A histidine on one helix of the target, a DeoR/GlpR transcriptional regulator from Yersinia, lies in the middle of the site, with a hydrophobic patch on one side and a lysine on the other. The binder, a nanobody, meets it with its CDR3 loop. All structures and outcomes here are computed, and none comes from a binding experiment.

Target: MNLRQQTILQQVNDRKRVSVSELSQATLVSEVTIRHDLNLLEKRGLLKRVHGSAVALESDDIDVRMMRHFSMKQKLANHAASLVNDGETIFIESGSSNALLAHQLAKRPGITLVTVSGYIARQLKDSACEVILLGGIYQKKSDSMVGPLTQLCLRHVNFSKAFIGIDGYQIDRGFTGRDMLRADVINSVLAKGAENIILADASKFGQVHQNLLTTDSVISRVITDNRLPACYQQQLTAQGIQVDILGE

Starting nanobody: QVQLVESGGGSVQAGGSLRLSCAASGSTSRIKSVAWFRQAPGKGREGVAVISRGTYYADAVKGRFTISQDNAKNTLYLQMNSLKPEDTAMYYCAAEVVPPFEDFVFNFEMYDYWGQGTQVTVSS

Structure prediction before any mutation:
């Protein structure tokens, strides 16, 4: 995938729907060239074409999710990495924001990563970072491990911090996930007694999905961006959760 | 821990050639990816060429520019042939100790180590 095609994916994933004309202006190429690029990207399953536009896919695919708000997710990951001390063993759940966090932490000596993400483990293959990949049922679309064997693996590891992704948060509904099996793994992680930190861009707030995360009194911190409506910040703070908001 | 210093910039007429060098020092054994980026006036920083899990070129320079490295000298090179006025930019050397994700090798946010840049000016 070339640089122009990456730019197109970022625009589509950030805005949800972007016209061919808007993409032509943003990339400084003709609309014919944009239509060619969109055809190739659609063939790869990275976006959907509609009349005169491209729309983002709802997907468990980490590369697709990472294109959404990439620059902001990188800023959140850098901040989250600054909270981790040298020599710590930390849990990193699957997800695009957590994959960027894992990349940042892998640059530092002495950190051990515990994860259920095949994506994270693969991306760190050539790093010096120690990675403990928990086994289980391989969920191909998310590239992550789920199920009872994963929960068995969790009983045999310890970590001081856990970085958890979410799919949604709503006042009076709490934190939610799209996938029942991944939510079960997250709930098992939350019960381990580590410092639990949610890493999520603000687009997740206001969304509700089927599966509740068991977060009562076990979440220490939420790291998100300045698009977070004040009502969500107020609610989280009222629950005793520290809220780190990053701008720009 | 890693320090990068570019050299070899200058002025050249269109069609000419330049070779940029980037000397790395410090903890260079940790480097897993190296890249050239450029920034023209009024534009964002864009990737030019990368050596990471593979070798990658921006479409605008493919066939004209060659990235290479000499591990014995801890030096990264960019051979720029058939230069065009639109290649005029400040050129930056970048490095990283964990390879960028393959689809993000041209995202400047994936690189922590940067040189100060060397100016390349291509006149018509």
């Amino acid at each position: 995938m070339n640089l122009r095609q990456q730019t197109i994916l970022q625009q589509v994933n950030d805005r949800k729907r972007v016209s061919v004309s808007e993409l032509s202006q943003a990339t400084l190429v003709s609309e014919v060239t944009i239509r060619h690029d969109l055809n190739l990207l659609e063939k790869r399953g990275l976006l959907k074409r509609v009349h005169g536009s491209a729309v983002a896919l709802e997907s468990d695919d980490i590369d697709v999710r990472m294109m959404r708000h990439f620059s902001m997710k990188q800023k959140l990951a850098n901040h989250a990495a600054s909270l981790v001390n040298d020599g710590e063993t930390i849990f990193i759940e699957s997800g695009s924001s957590n994959a960027l966090l894992a990349h940042q932490l892998a640059k530092r000596p002495g950190i051990t990563l515990v994860t259920v993400s095949g994506y994270i483990a693969r991306q760190l293959k050539d790093s010096a970072c120690e990675v403990i990949l928990l086994g289980g049922i391989y969920q191909k679309k998310s590239d992550s491990m789920v199920g009872p064997l994963t929960q068995l693996c969790l009983r045999h590891v310890n970590f001081s911090k856990a970085f958890i992704g979410i799919d949604g948060y709503q006042i009076d509904r709490g934190f939610t996930g799209r996938d029942m099996l991944r939510a079960d793994v997250i709930n098992s992680v939350l019960a381990k007694g580590a410092e639990n930190i949610i890493l999520a861009d603000a687009s997740k707030f206001g969304q509700v999905h089927q599966n509740l995360l068991t977060t009562d009194s076990v979440i220490s911190r939420v790291i998100t961006d300045n698009r977070l409506p004040a009502c969500y910040q107020q609610q989280l703070t009222a629950q005793g959760i520290q809220v780190d908001i990053l701008g720009e | 821990q890693v320090q990068l210093v570019e050299s070899g910039g200058g002025s050249v007429q269109a069609g000419g050639s330049l070779r940029l060098s980037c000397a790395a020092s410090g903890s260079t054994s940790r480097i897993k990816s190296v890249a050239w980026f450029r920034q023209a006036p009024g534009k964002g920083r864009e990737g030019v060429a990368v050596i990471s899990r593979g070798t990658y070129y921006a479409d605008a320079v493919k066939g004209r520019f060659t990235i290479s490295q000499d591990n014995a000298k801890n030096t990264l090179y960019l051979q720029m042939n058939s230069l065009k006025p639109e290649d005029t930019a400040m050129y930056y050397c970048a490095a990283e100790v964990v390879p960028p994700f393959e689809d993000f090798v041209f995202n400047f946010e994936m690189y922590d180590y940067w040189g100060q840049g060397t100016q390349v000016t291509v006149s018509s």

Numbering is sequential along each chain, with no antibody scheme. Every substitution is made in the nanobody, on the best design so far, called the parent sequence.

## Mutant 1

What happens when CDR3 changes phenylalanine 101 to valine and phenylalanine 104 to methionine?

Result: The mutant ranks far worse, with no reliable pose. In the parent sequence, Phe101 nestles among target Met66, Ala99, Leu100, His103, Tyr119 and Gln123, while Phe104 covers target Met66, Met67 and Phe70. Removing both rings probably leaves this largely hydrophobic surface poorly filled.

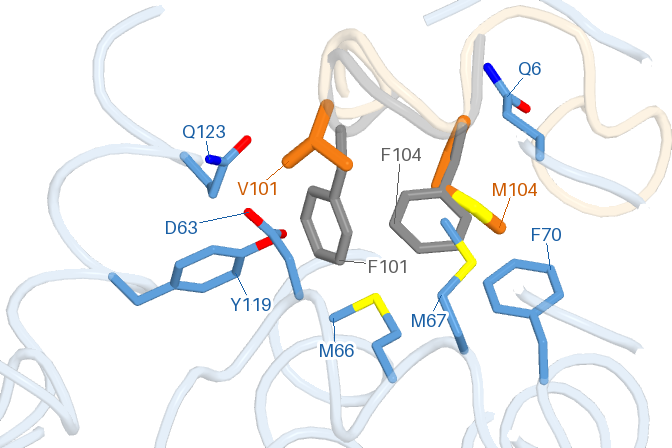
Phenylalanine 101 to valine and phenylalanine 104 to methionine, laid onto the parent pose near target Met66, Phe70 and Tyr119, with old side chains gray, new ones orange and target residues blue. Here and below, any dashes link polar atoms that lie close in one sampled model; the description keeps to bonds found in a majority of the models.

## Mutant 2

How does CDR3 respond to valine 98 to glycine with aspartate 103 to serine?

Result: The pair is predicted to destabilize the complex severely, leaving its geometry uncertain. Val98 normally rests against target His103, Ala106, Lys107 and Ser127, which glycine has no side chain to do. Binder Asp103 hydrogen-bonds to target Gln6 through its backbone, which serine could in principle also manage, so lost packing is the likelier cause.

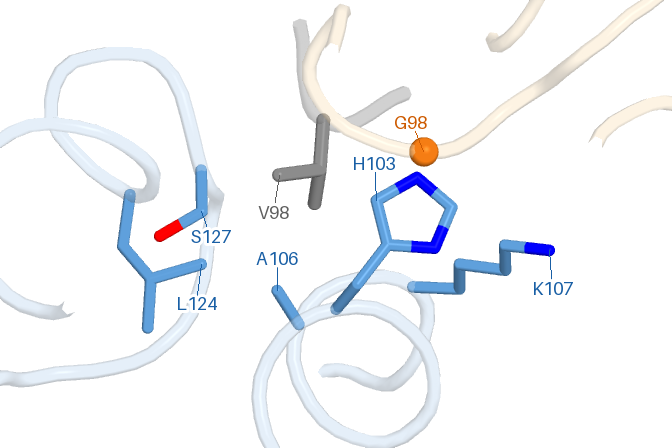
Valine 98 to glycine, beside target His103, Ala106 and Lys107.

## Mutant 3

What follows from phenylalanine 101 to aspartate and methionine 110 to tyrosine?

Result: The modelled interaction gets much weaker, and no trustworthy pose emerges. Aspartate would bring a charge into the ring's mostly nonpolar niche, which is usually costly. Met110, also in CDR3, lies against target Phe70 and His103, and the effect of tyrosine there cannot be separated out.

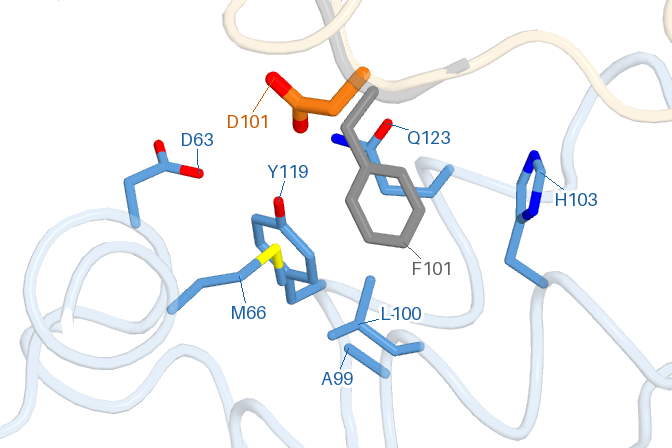
Phenylalanine 101 to aspartate, laid onto the parent pose near target Met66, Leu100 and Tyr119.

## Mutant 4

How about phenylalanine 101 to tyrosine with aspartate 112 to valine?

Result: This mutant ranks far worse and cannot be placed with confidence. Tyrosine keeps the ring but adds a hydroxyl that needs room and a partner. Valine cannot form the salt bridge from CDR3 Asp112 to target Lys107. Either could be responsible.

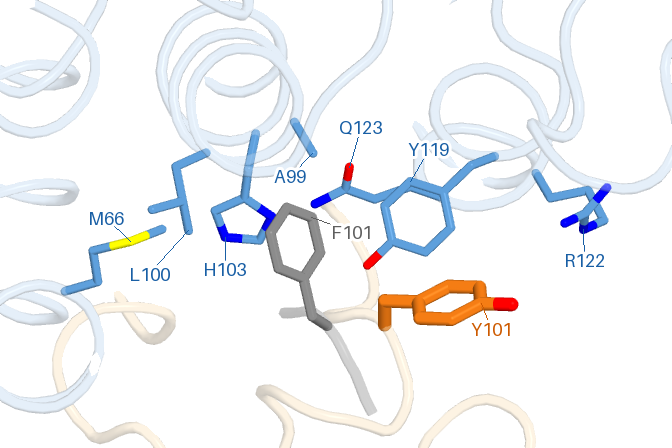
Phenylalanine 101 to tyrosine, among target Met66, Tyr119 and Gln123.

## Mutant 5

What do valine 98 to aspartate and glutamate 109 to aspartate do?

Result: They are predicted to destabilize the complex greatly, with no dependable pose. Position 98 trades nonpolar packing for a charge. Glu109 in CDR3 lies along target Phe70, hydrogen-bonds to target Ser71 and uses its backbone to bond to target Gln74. The shorter aspartate may not span that distance.

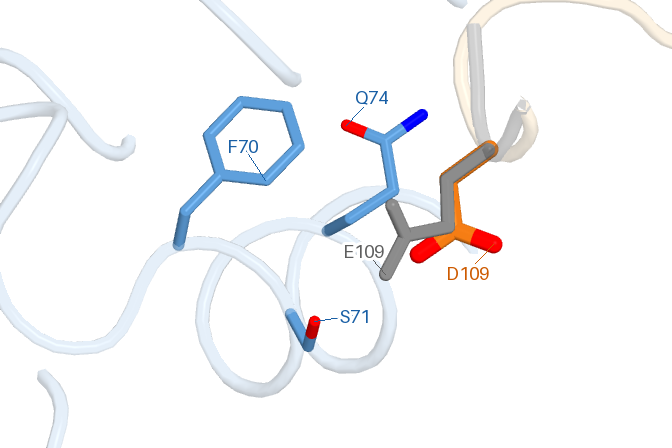
Glutamate 109 to aspartate, laid onto the parent pose by target Phe70, Ser71 and Gln74.

## Mutant 6

How does CDR3 fare with proline 100 to leucine and phenylalanine 104 to arginine?

Result: It ranks far worse, without a settled pose. Binder Pro100 only grazes target His103, but its rigidity may shape the loop. Arginine would put a charge on the hydrophobic patch formed by target Met66, Met67 and Phe70.

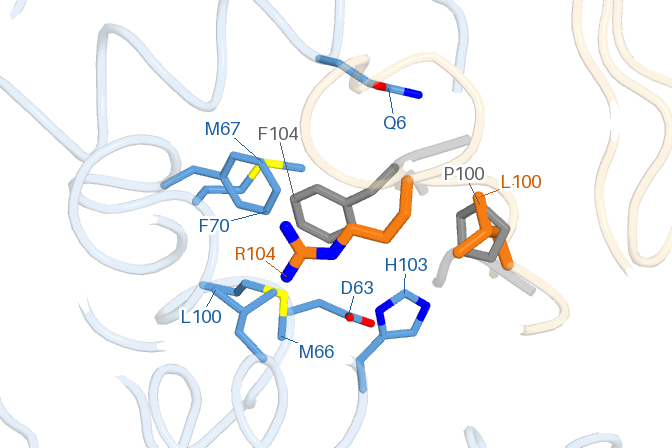
Proline 100 to leucine and phenylalanine 104 to arginine, laid onto the parent pose near target Met66, Phe70 and His103.

## Mutant 7

What comes of phenylalanine 101 to leucine and glutamate 109 to alanine?

Result: The modelled interaction gets far weaker, and the pose is unresolved. Leucine is hydrophobic but lacks a flat face for target His103 and Tyr119. Alanine cannot keep the side-chain bond to target Ser71, so both may contribute.

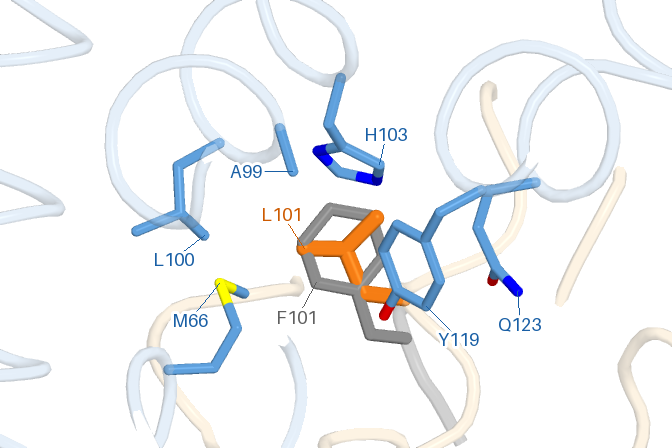
Leucine replacing phenylalanine 101, near target Met66, His103 and Tyr119.

## Mutant 8

Where does phenylalanine 104 to tyrosine with glutamate 109 to proline rank?

Result: It ranks worse. Tyr104 still covers target Met66, Met67 and Phe70. Pro109 only leans on target Gln74, giving up the Phe70 contact and both hydrogen bonds, since proline has neither a polar side chain nor a backbone NH. That points to position 109, without isolating it.

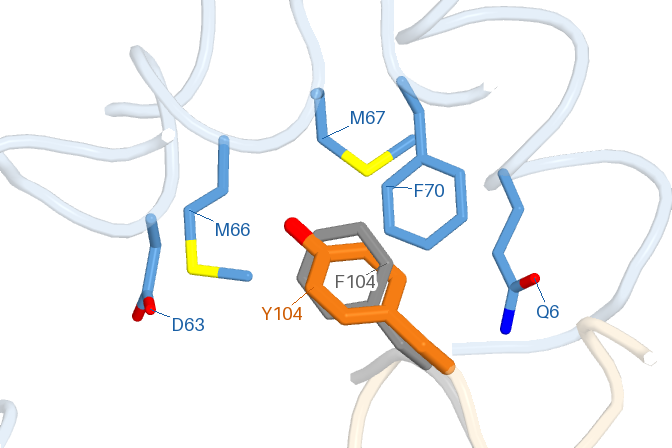
Phenylalanine 104 to tyrosine, against target Met66, Met67 and Phe70.

## Mutant 9

What is the effect of phenylalanine 108 to proline and methionine 110 to phenylalanine?

Result: The pair is predicted to stabilize the complex, and this mutant becomes the parent sequence. Phe110 keeps the contacts with target Phe70 and His103 and also reaches target Leu100, which binder Phe101 lets go. The backbone of binder Glu102 gains a hydrogen bond to target Gln123. Position 108 has no lasting target contact either way. The new ring may fill the space better, proline may stiffen CDR3, or both.

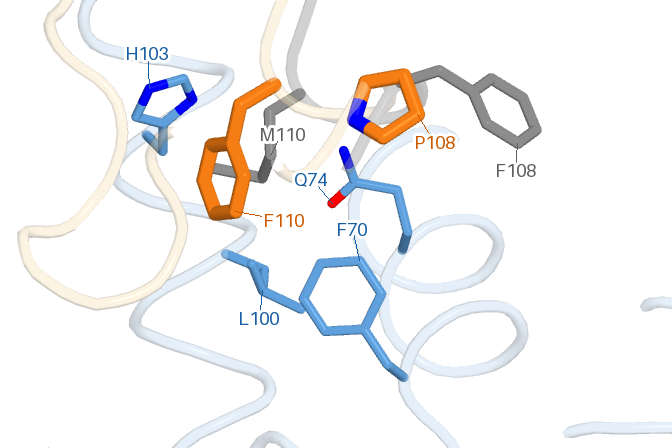
Phenylalanine 108 to proline and methionine 110 to phenylalanine, with target Phe70, Leu100 and His103.

## Mutant 10

What if valine 98 to glutamine accompanies phenylalanine 110 to histidine?

Result: The mutant ranks far worse, and no convincing pose remains. Both substitutions add polarity where nonpolar side chains flank target His103, plausibly making these positions harder to bury.

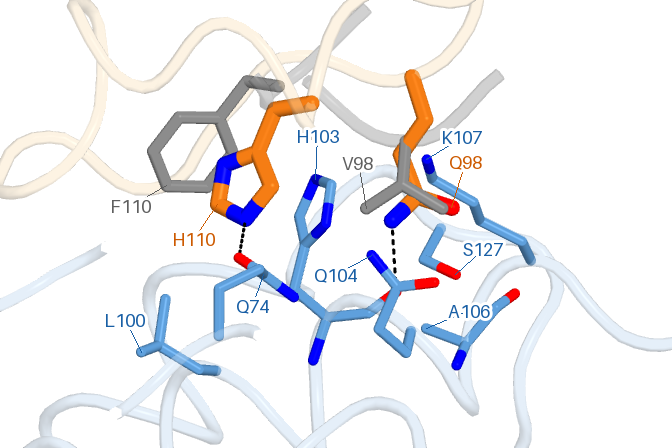
Valine 98 to glutamine and phenylalanine 110 to histidine, around target Leu100, His103 and Lys107.

## Mutant 11

What happens with lysine 32 to tyrosine in CDR1 and aspartate 59 to glycine in the CDR2 region?

Result: The modelled interaction gets much weaker, with no reliable placement. Lys32 only brushes target Asp126. Asp59, which bonds to target Asn2 in the starting design, has no steady partner in this parent sequence. These contacts do not explain the drop.

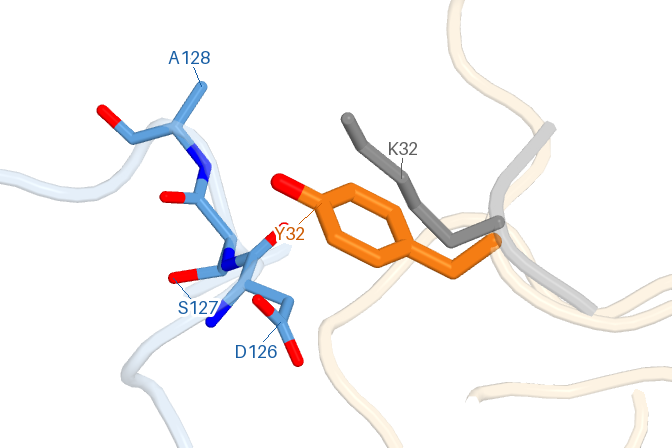
Lysine 32 to tyrosine, laid onto the parent pose near target Asp126 and Ser127.

## Mutant 12

How do arginine 30 to histidine in CDR1 and asparagine 107 to aspartate in CDR3 perform?

Result: They are predicted to destabilize the complex markedly. His30 loses the hydrogen bond that arginine makes to the backbone of target Lys107, perhaps for lack of reach. Binder Asp107 still touches target Phe70, but nearby Glu109 loses its bonds to target Ser71 and Gln74, possibly because the added negative charge shifts it.

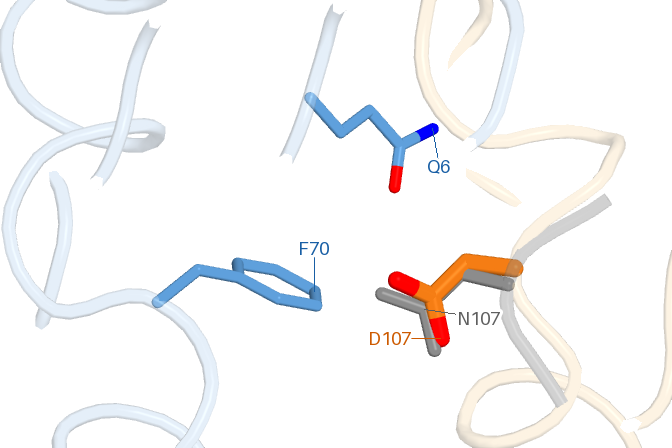
Asparagine 107 to aspartate, near target Gln6 and Phe70.

## Mutant 13

What about phenylalanine 110 to leucine with aspartate 112 to tyrosine?

Result: This mutant ranks far worse, and its pose is uncertain. Leucine offers less surface to target Phe70, Leu100 and His103, although the similarly sized methionine does support a pose. Tyrosine removes a salt bridge to target Lys107, which may matter more.

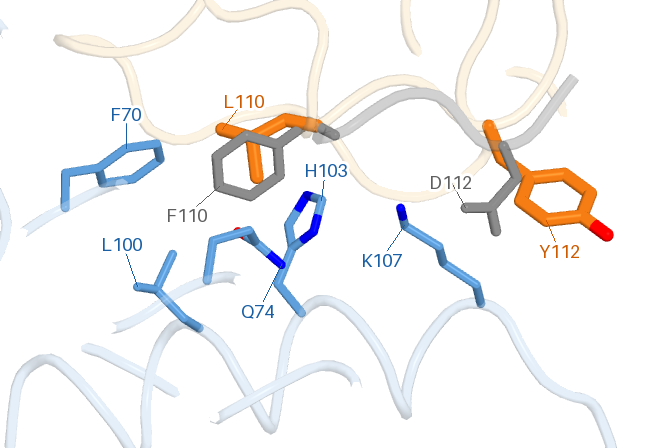
Phenylalanine 110 to leucine and aspartate 112 to tyrosine, by target Phe70, His103 and Lys107.

## Mutant 14

What do aspartate 59 to tyrosine and phenylalanine 110 to tryptophan bring?

Result: The modelled interaction gets far weaker, with no credible pose. Tryptophan may be too bulky for the gap between target Phe70 and His103. However, both mutants that replace Asp59 fare badly, so an indirect role for that residue is also possible.

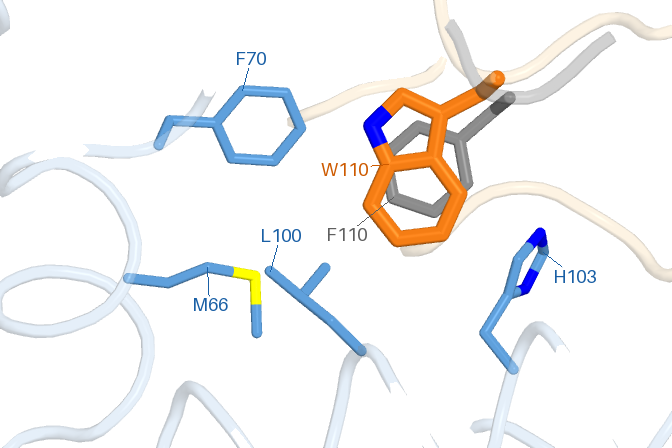
Phenylalanine 110 to tryptophan, among target Phe70, Leu100 and His103.

## Mutant 15

How does serine 33 to alanine in CDR1 with aspartate 103 to glycine in CDR3 turn out?

Result: It ranks better and becomes the parent sequence. Binder Asp103 forms a salt bridge with target Arg44 in the previous parent, but also sits near the like-charged target Asp63. Glycine gives up both, and binder Glu96 gains packing against target Lys107. Relieved repulsion or a freer backbone may help, although mutant 2 shows that removing this charge is no guarantee. Neither residue at position 33 holds a target contact, and its share is unknown.

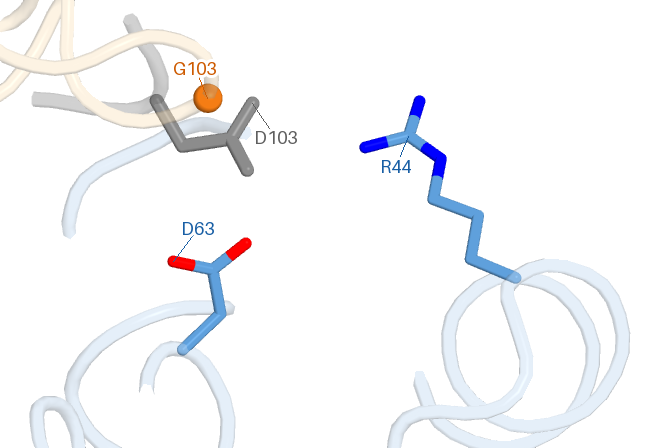
Aspartate 103 to glycine, near target Arg44 and Asp63.

## Mutant 16

What results from arginine 53 to lysine in CDR2 and phenylalanine 104 to alanine?

Result: The pair is predicted to destabilize the complex heavily, leaving no firm pose. Arg53 pairs with target Asp126 and bonds to the backbone of target Gln123, a double task that lysine may handle less well. Alanine would uncover target Asp63, Met66, Met67 and Phe70.

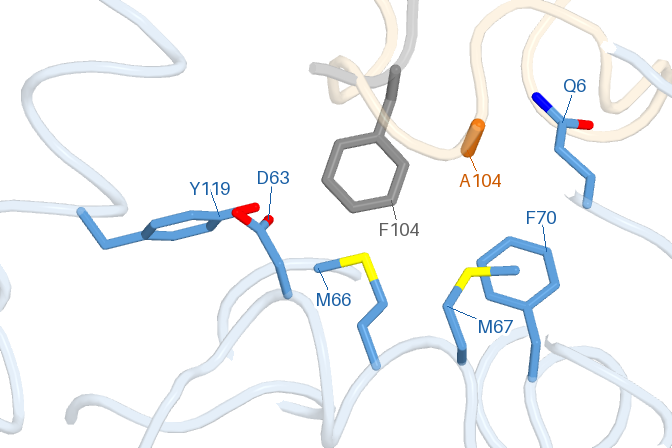
Phenylalanine 104 to alanine, facing target Met66, Met67 and Phe70.

## Mutant 17

How do arginine 53 to histidine and phenylalanine 101 to methionine compare with the parent sequence?

Result: They rank far worse. His53 hydrogen-bonds to target Asp126 but loses the salt bridge and the bond to target Gln123. Met101 keeps the ring's neighbors, yet CDR3 seems to shift. Binder Pro99 now touches target Asp126, Val98 loses its backbone bond to target His103, and Glu96 and Phe104 lose packing on target Lys107 and Asp63, respectively.

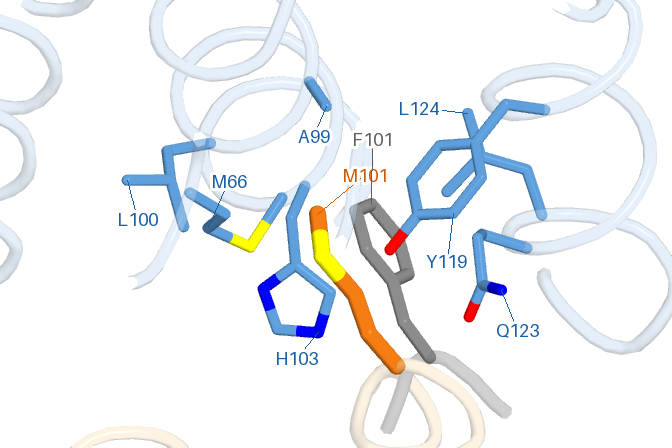
Phenylalanine 101 to methionine, among target Met66, His103 and Tyr119.

## What the predictions favor

The best design is mutant 15, carrying serine 33 to alanine, aspartate 103 to glycine, phenylalanine 108 to proline and methionine 110 to phenylalanine. It ranks far better than the start, and its predicted interface is moderately confident.

Final nanobody: QVQLVESGGGSVQAGGSLRLSCAASGSTSRIKAVAWFRQAPGKGREGVAVISRGTYYADAVKGRFTISQDNAKNTLYLQMNSLKPEDTAMYYCAAEVVPPFEGFVFNPEFYDYWGQGTQVTVSS

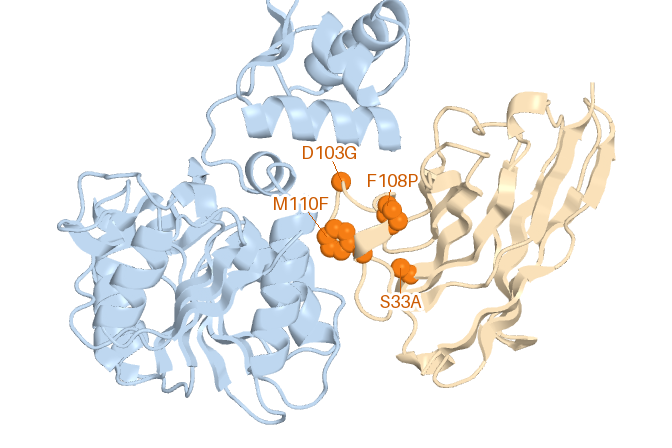
The final complex, with the target pale blue, the binder pale orange and side chains that differ from the start as orange spheres.

Because the substitutions come in pairs, each positional preference is an inference. The predictions favor phenylalanines at binder positions 101, 104 and 110, covering the surface around target Met66, Phe70 and His103. They also favor a compact, nonpolar Val98, whose backbone joins that of Pro99 in bonding to target His103.

Around this core, the binder's Glu96 and Asp112 pair with target Lys107, Arg30 bonds to that lysine's backbone, Arg53 engages target Asp126 and Gln123, and Glu109 reaches target Ser71. Glycine at binder position 103 and proline at 108 fit without steady contacts of their own. The predictions argue against shrinking the rings, adding charge or polarity to the core, shortening the polar anchors, or assuming that a residue with little contact is free to change.